# Designing a minibinder for a DUF4326 protein

The target is a bacterial DUF4326 domain-containing protein.

Target sequence: MIKIIKINKYKRLVNEYYIGRNFGNLEGSVLGNKFKINRDGDRKEVIEKYRKWLWKEVKKKEGKVWNELMMLVKEVKAGKDIYLSCWCKPLECHGDVIKSCIEWLIKEGH

Starting binder sequence: MLSKIEALNFVANLAMEYGGVDEEMLDAARDFIDDLFDNGRESVSEQEVIDFLKEEFGEEYPDFFAKVEQ

A model of the two together, with the target as the first chain:
């Protein structure tokens, strides 16, 4: 099971993976959203740009993005619940795209 | 007094503790702190950081700043 959650100081989870941008000691994810609301479009447009970027990276089947996704796929296939944490909930965000990507990769036999 | 990294971590800790913010506010806070140090500051106080964020974002993120003021 894959859940997208709001990052919380007091309730960090065992299988929690931060998917946001760099901020101080909070190390940004290679899956962090490269597109910014207003600069690159509204929320829907930014998420669509992120989706296209992510699928282009997935097609390479190599590199840091691919390796991160394969690690997450392996965890889900092992029956573990994973939590993708970011700042965005309850709003729609790039985390929803990552979840769909992992689910698709598993369905395709990865 | 806070270094650049300490100021960023101070903001992140408040955001994680109190909630009520988004990545847009955090991007702007990071830009402010980065610009402050790029322009020659060697340190900043917690109160200076709070004052800037409240002036810039106090009306857009009322739940967060209500908790900061407690």

Every structure and binding effect described here is a computed prediction; nothing has been measured.

## The binder's first and second helices

Problem: Does L26F give stronger binding than the template, meaning the best design so far?

Solution: No, predicted binding weakens. The mutation puts an aromatic ring in place of a leucine in helix 2. Neither the starting binder nor this mutant docks convincingly, so no contacts can explain the loss.

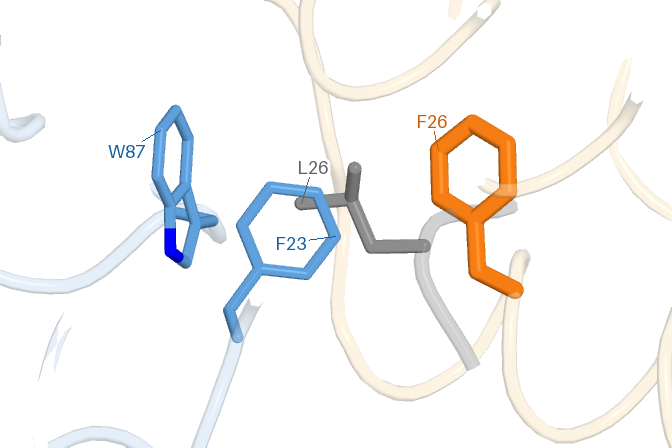
L26F near target Phe23 and Trp87, with the old side chain in gray, the new one in orange and target residues in blue. Only one of the repeated predictions is pictured each time, with dashes for its possible hydrogen bonds; a bond that most other predictions lack is treated as absent in the text.

Problem: Is E17Q expected to enhance or reduce affinity?

Solution: It is expected to reduce it. Glutamine removes a negative charge from helix 1 while keeping a similar shape, and the binder's placement remains uncertain.

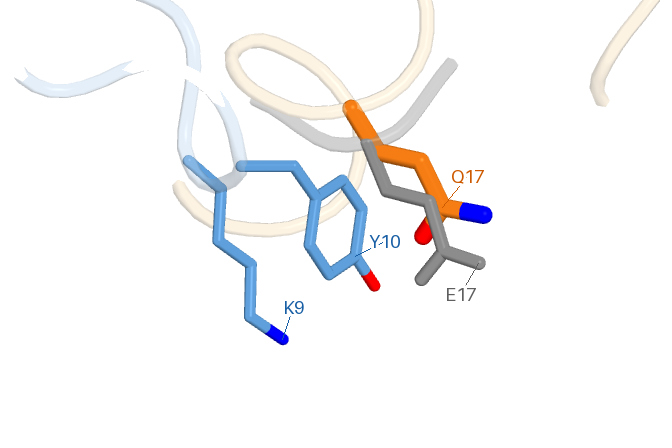
E17Q with target Lys9 and Tyr10.

Problem: Does E24R weaken the interaction with the target?

Solution: Yes, the modelled interaction weakens. This mutation turns a negative charge in helix 2 positive, again without a dependable bound structure to interpret.

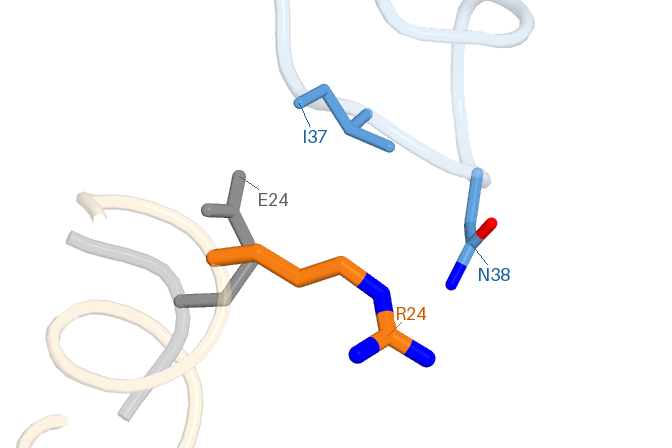
E24R with target Ile37 and Asn38.

Problem: Were the binder to carry E17V/E24W, how would it fare?

Solution: Likely worse than the template. Each helix trades a glutamate for a hydrophobic residue. Docking stays unresolved, and the two effects cannot be separated.

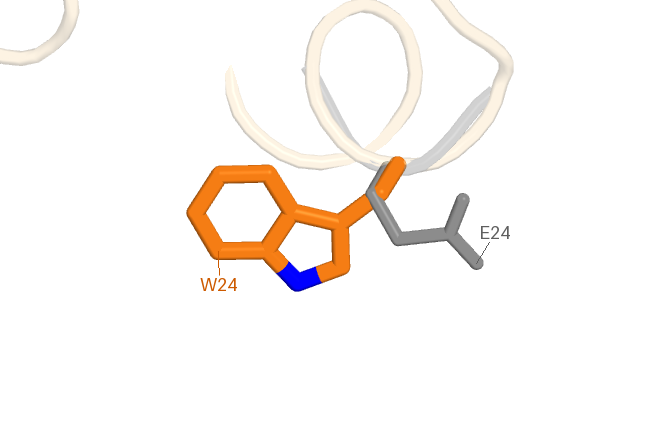
E24W, with the old binder laid onto the new pose and no target residue near enough to draw.

Problem: Suppose someone swaps in A12P. Is that an upgrade?

Solution: No, a predicted downgrade. There are no reliable contacts to consult, but proline lacks the backbone hydrogen-bond donor that helices use and may disturb helix 1.

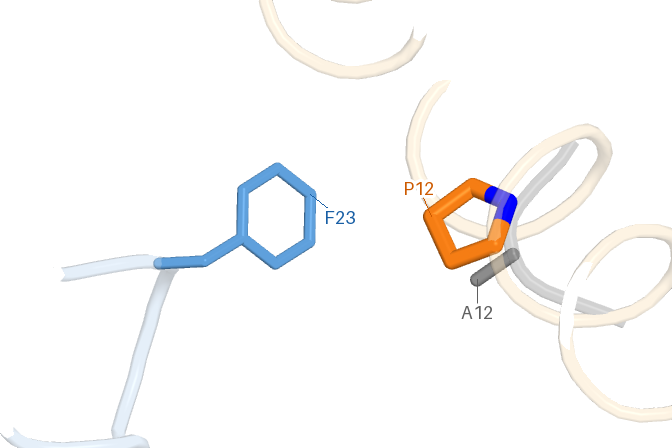
A12P near target Phe23, with the old binder laid onto the new pose.

Problem: Does E23Y/E24F bring about stronger binding?

Solution: No, computed binding weakens. Neighboring acids in helix 2 become aromatic, and the added ring surface does not settle the binder into a definite position.

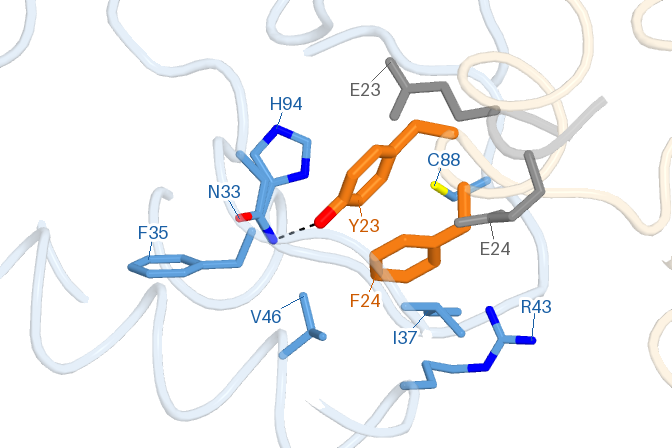
E23Y/E24F among target residues including Phe35, Ile37, Arg43 and His94.

Problem: Should A12Y raise or lower affinity?

Solution: It is expected to lower it. A bulky ring replaces a methyl group in helix 1, but the docking is too uncertain to show whether crowding is responsible. The starting binder remains the template.

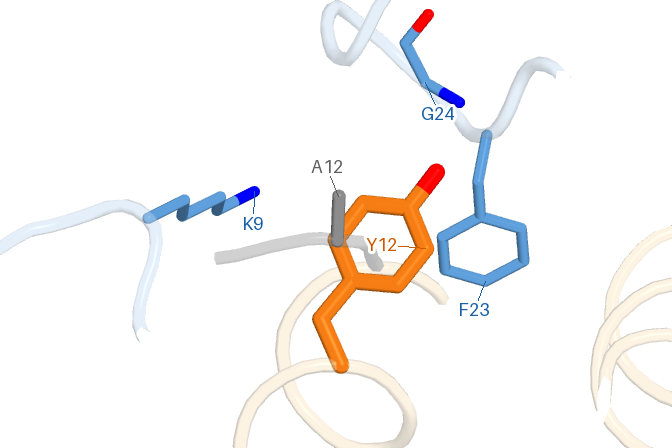
A12Y with target Lys9, Phe23 and Gly24.

Problem: Does N13D weaken the interaction?

Solution: No, the predicted interaction tightens, and this mutant becomes the template. Where the starting binder has no clear placement, this one docks, with Asp13 in helix 1 resting against target Tyr10 and hydrogen-bonding to it. Aspartate is about the size of asparagine, but its charged carboxylate is a stronger acceptor, which may suit the tyrosine hydroxyl.

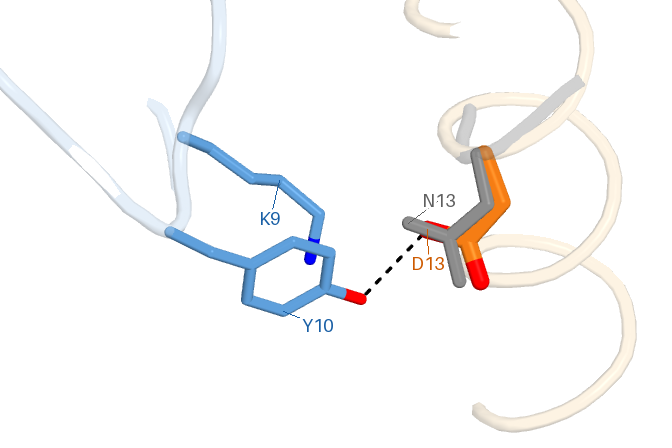
N13D near target Lys9 and Tyr10, with the old binder laid onto the new pose.

## Helix 2 and the target's loops

Problem: How would a binder carrying R30Q fare against the template?

Solution: Likely better, and the mutation is carried forward. Binder Arg30 lies against target Phe23. Gln30 keeps that contact and adds a hydrogen bond to the backbone of target Gly24. The shorter, neutral amide seems to have the reach and geometry to meet this loop's main chain.

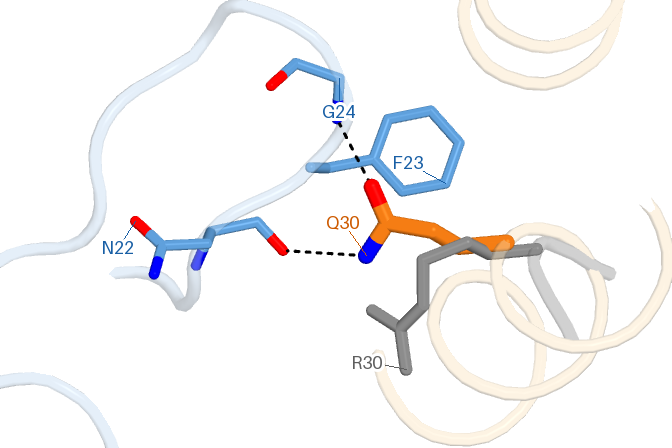
R30Q with target Asn22, Phe23 and Gly24.

Problem: Would swapping in E24D be an upgrade?

Solution: No, the prediction is more of a wash, so the template keeps Glu24. Either acid forms a salt bridge with target Arg21, touches target Lys36 and hydrogen-bonds to the backbone of target Ile37. The shorter aspartate gives up packing against Ile37, while binder Glu23 and Glu60 gain hydrogen bonds to target Tyr18 and Asn38, respectively. The carboxylate appears to matter more than the exact length.

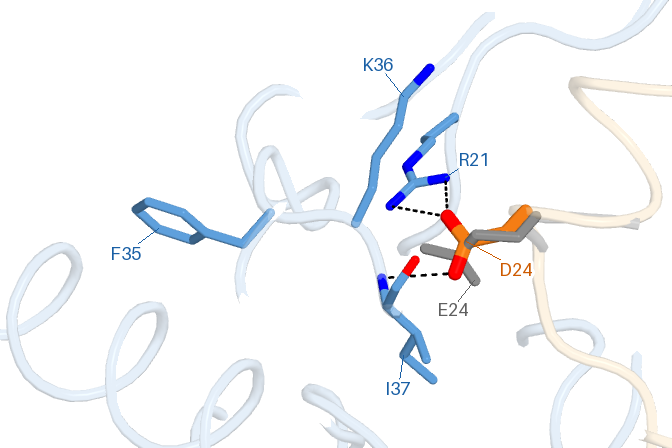
E24D with target Arg21, Phe35, Lys36 and Ile37.

Problem: Does Q30H produce stronger binding than the template?

Solution: No, predicted binding weakens sharply. Histidine still meets target Phe23 but loses the hydrogen bond to target Gly24, perhaps because a rigid ring cannot follow glutamine's path. Farther away, binder Gly20 loses a backbone hydrogen bond with target Lys89, and binder Asp22 parts from target Ile37. Since Arg30 also lacks the Gly24 bond, these wider losses may help explain the size of the drop.

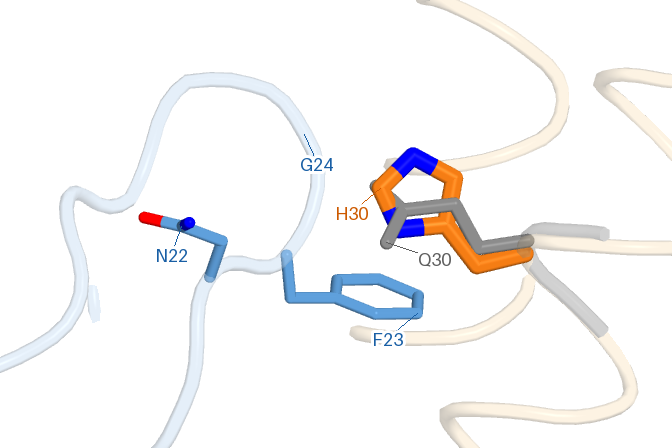
Q30H with target Asn22, Phe23 and Gly24.

## The target's aromatic patch and basic edge

Problem: Is A12I expected to enhance or reduce affinity?

Solution: It is expected to reduce it. Binder Ala12 nestles among target Lys9, Phe23 and Trp87. Isoleucine touches target Phe23 and Leu26 instead, and the binder shifts. Its Asn9 switches from target Lys9 to Asn25, its Ile5 reaches target Gly24, and its Leu8 and Val11 leave target Phe23. With proline and tyrosine also faring worse, position 12 seems to suit a small, helix-friendly residue.

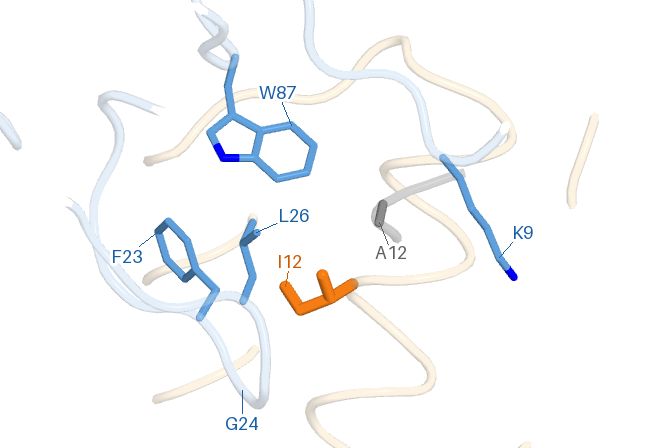
A12I with target Lys9, Phe23, Gly24, Leu26 and Trp87.

Problem: Does E24L loosen the binder's hold on the target?

Solution: Yes, the modelled interaction weakens. Leucine keeps contact with target Ile37 but can make neither the hydrogen bond to its backbone nor the salt bridge to target Arg21, and packing against target Lys36 goes too. The binder shifts, costing helix 1 contacts with target Lys6 and Lys9. Set beside the tolerated aspartate, this suggests that hydrophobic contact cannot stand in for the acid.

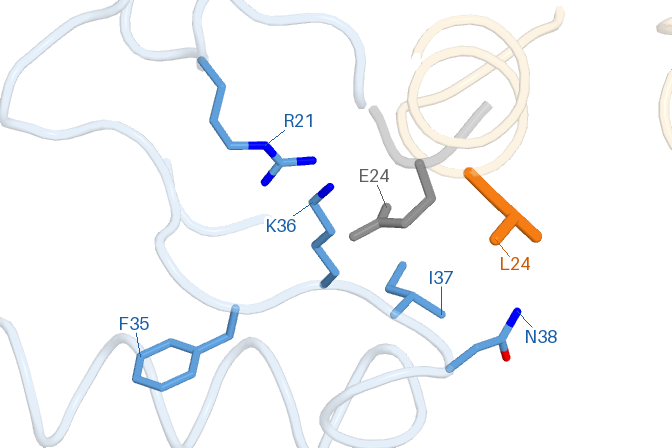
E24L with target Arg21, Phe35, Lys36, Ile37 and Asn38.

Problem: Were the binder to carry E23V/E24H, how would it compare?

Solution: Likely worse than the template. Binder Glu23 lies against target Gly20, Arg21 and Trp87 and hydrogen-bonds to the Arg21 backbone, whereas valine touches only target Cys88. Binder His24 exchanges the glutamate's contacts, including its salt bridge, for a hydrogen bond to target Asn38. Binder Met16 and Gly20 lose backbone hydrogen bonds as well. Removing acids beside a basic surface is a plausible cause, though neither mutation can be blamed alone.

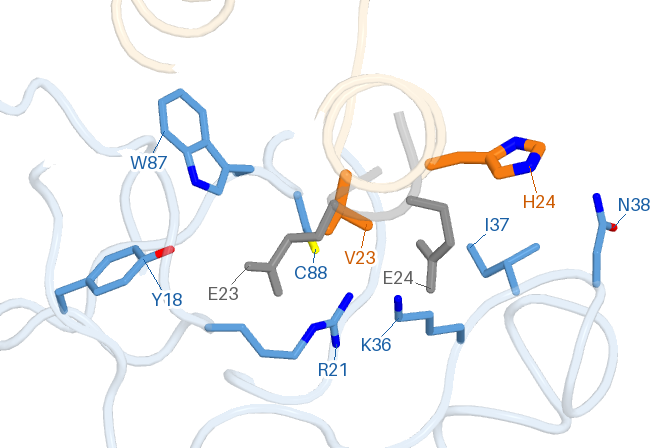
E23V/E24H among target residues including Arg21, Asn38, Trp87 and Cys88.

Problem: Suppose A15I is swapped in. Is that an upgrade?

Solution: Yes, a predicted upgrade, and it joins the template. Both alanine and isoleucine at this helix 1 position touch target Trp87, so no new partner explains the gain. The larger hydrophobic side chain may cover more of the indole ring. The same substitution is unfavorable one turn away at position 12, a reminder that room for bulk is very local.

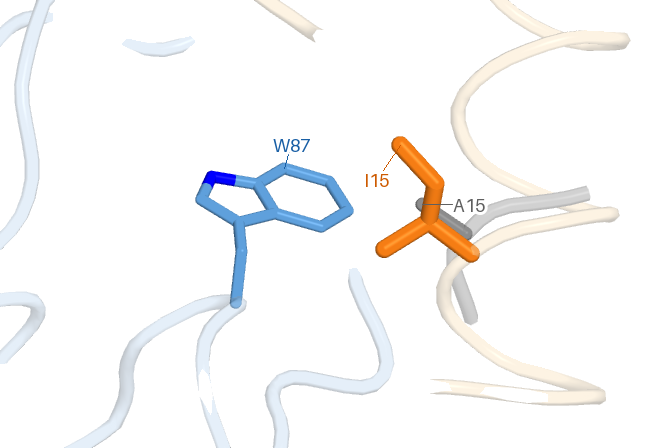
A15I with target Trp87.

## The connecting loop and the start of helix 1

Problem: Does G20L bring about stronger binding?

Solution: No, computed binding is far weaker. Gly20, in the binder's loop, only grazes target Lys89, Pro90 and Leu91, while leucine settles against Pro90. Target Lys6 also changes hydrogen-bond partners, from the backbone of binder Met16 to those of Ile15 and Gly19. These contacts hardly explain so large a loss. The turn may need a backbone shape that glycine adopts more easily than leucine.

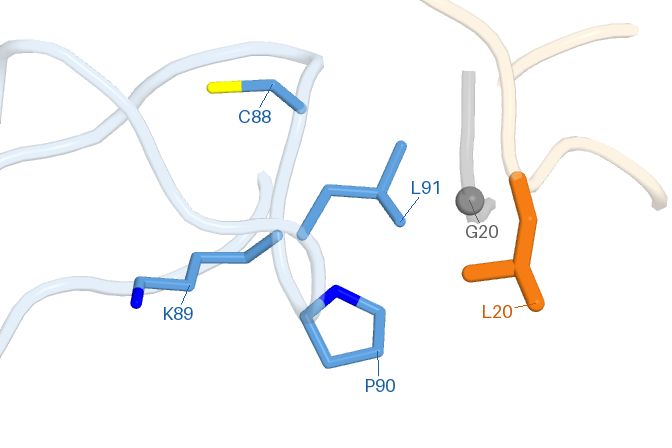
G20L with target Cys88, Lys89, Pro90 and Leu91.

Problem: Is I5Q/N9D expected to enhance or reduce affinity?

Solution: It is expected to enhance it, and both mutations are kept. Binder Ile5 only brushes target Asn25, whereas Gln5 hydrogen-bonds to it. Binder Asp9 turns asparagine's hydrogen bond with target Lys9 into a salt bridge. In helix 2, Glu23 gains a salt bridge with target Arg21, and Gln30 gains a hydrogen bond to the backbone of target Asn22. Both new side chains seem well matched to their polar partners, but their separate contributions are unknown.

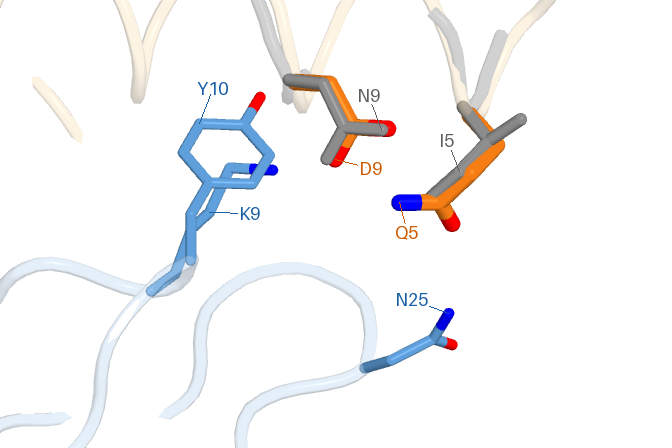
I5Q/N9D with target Lys9, Tyr10 and Asn25.

## The whole interface

The best design carries I5Q/N9D/N13D/A15I/R30Q. It is predicted to bind far better than the starting binder, and its interface is modelled with confidence.

Final binder sequence: MLSKQEALDFVADLIMEYGGVDEEMLDAAQDFIDDLFDNGRESVSEQEVIDFLKEEFGEEYPDFFAKVEQ

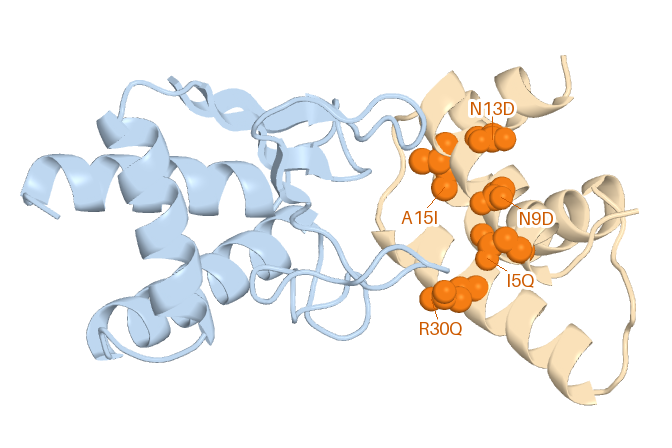
The final complex, with the target in pale blue, the binder in pale orange and side chains that differ from the start as orange spheres.

The predictions favor a hydrophobic center over the target's aromatic residues. Binder Leu8, Val11 and Leu26 cover target Phe23, while binder Ala12, Ile15, Met16 and Leu26 meet target Trp87. Size matters position by position: isoleucine is preferred to alanine at 15, but alanine beats every alternative tried at 12.

Around that center, they favor acids facing the target's basic residues. Binder Asp9 pairs with target Lys9, and binder Asp22 with target Arg43. Binder Glu23, Glu24 and Asp27 gather around target Arg21, with Asp27 also reaching target Lys36. Either acid serves at position 24. Hydrogen bonds complete the rim, from binder Asp13 to target Tyr10, binder Gln5 to target Asn25, and binder Gln30 to the target backbone at Asn22 and Gly24. Some of these residues, including binder Asp22 and Asp27, are never varied, so their roles rest on the modelled structure alone.

The predictions argue most strongly against histidine at binder position 30 and leucine in place of the loop's Gly20. They also disfavor bulk or proline at position 12, and any tested replacement that takes the negative charge away from position 24.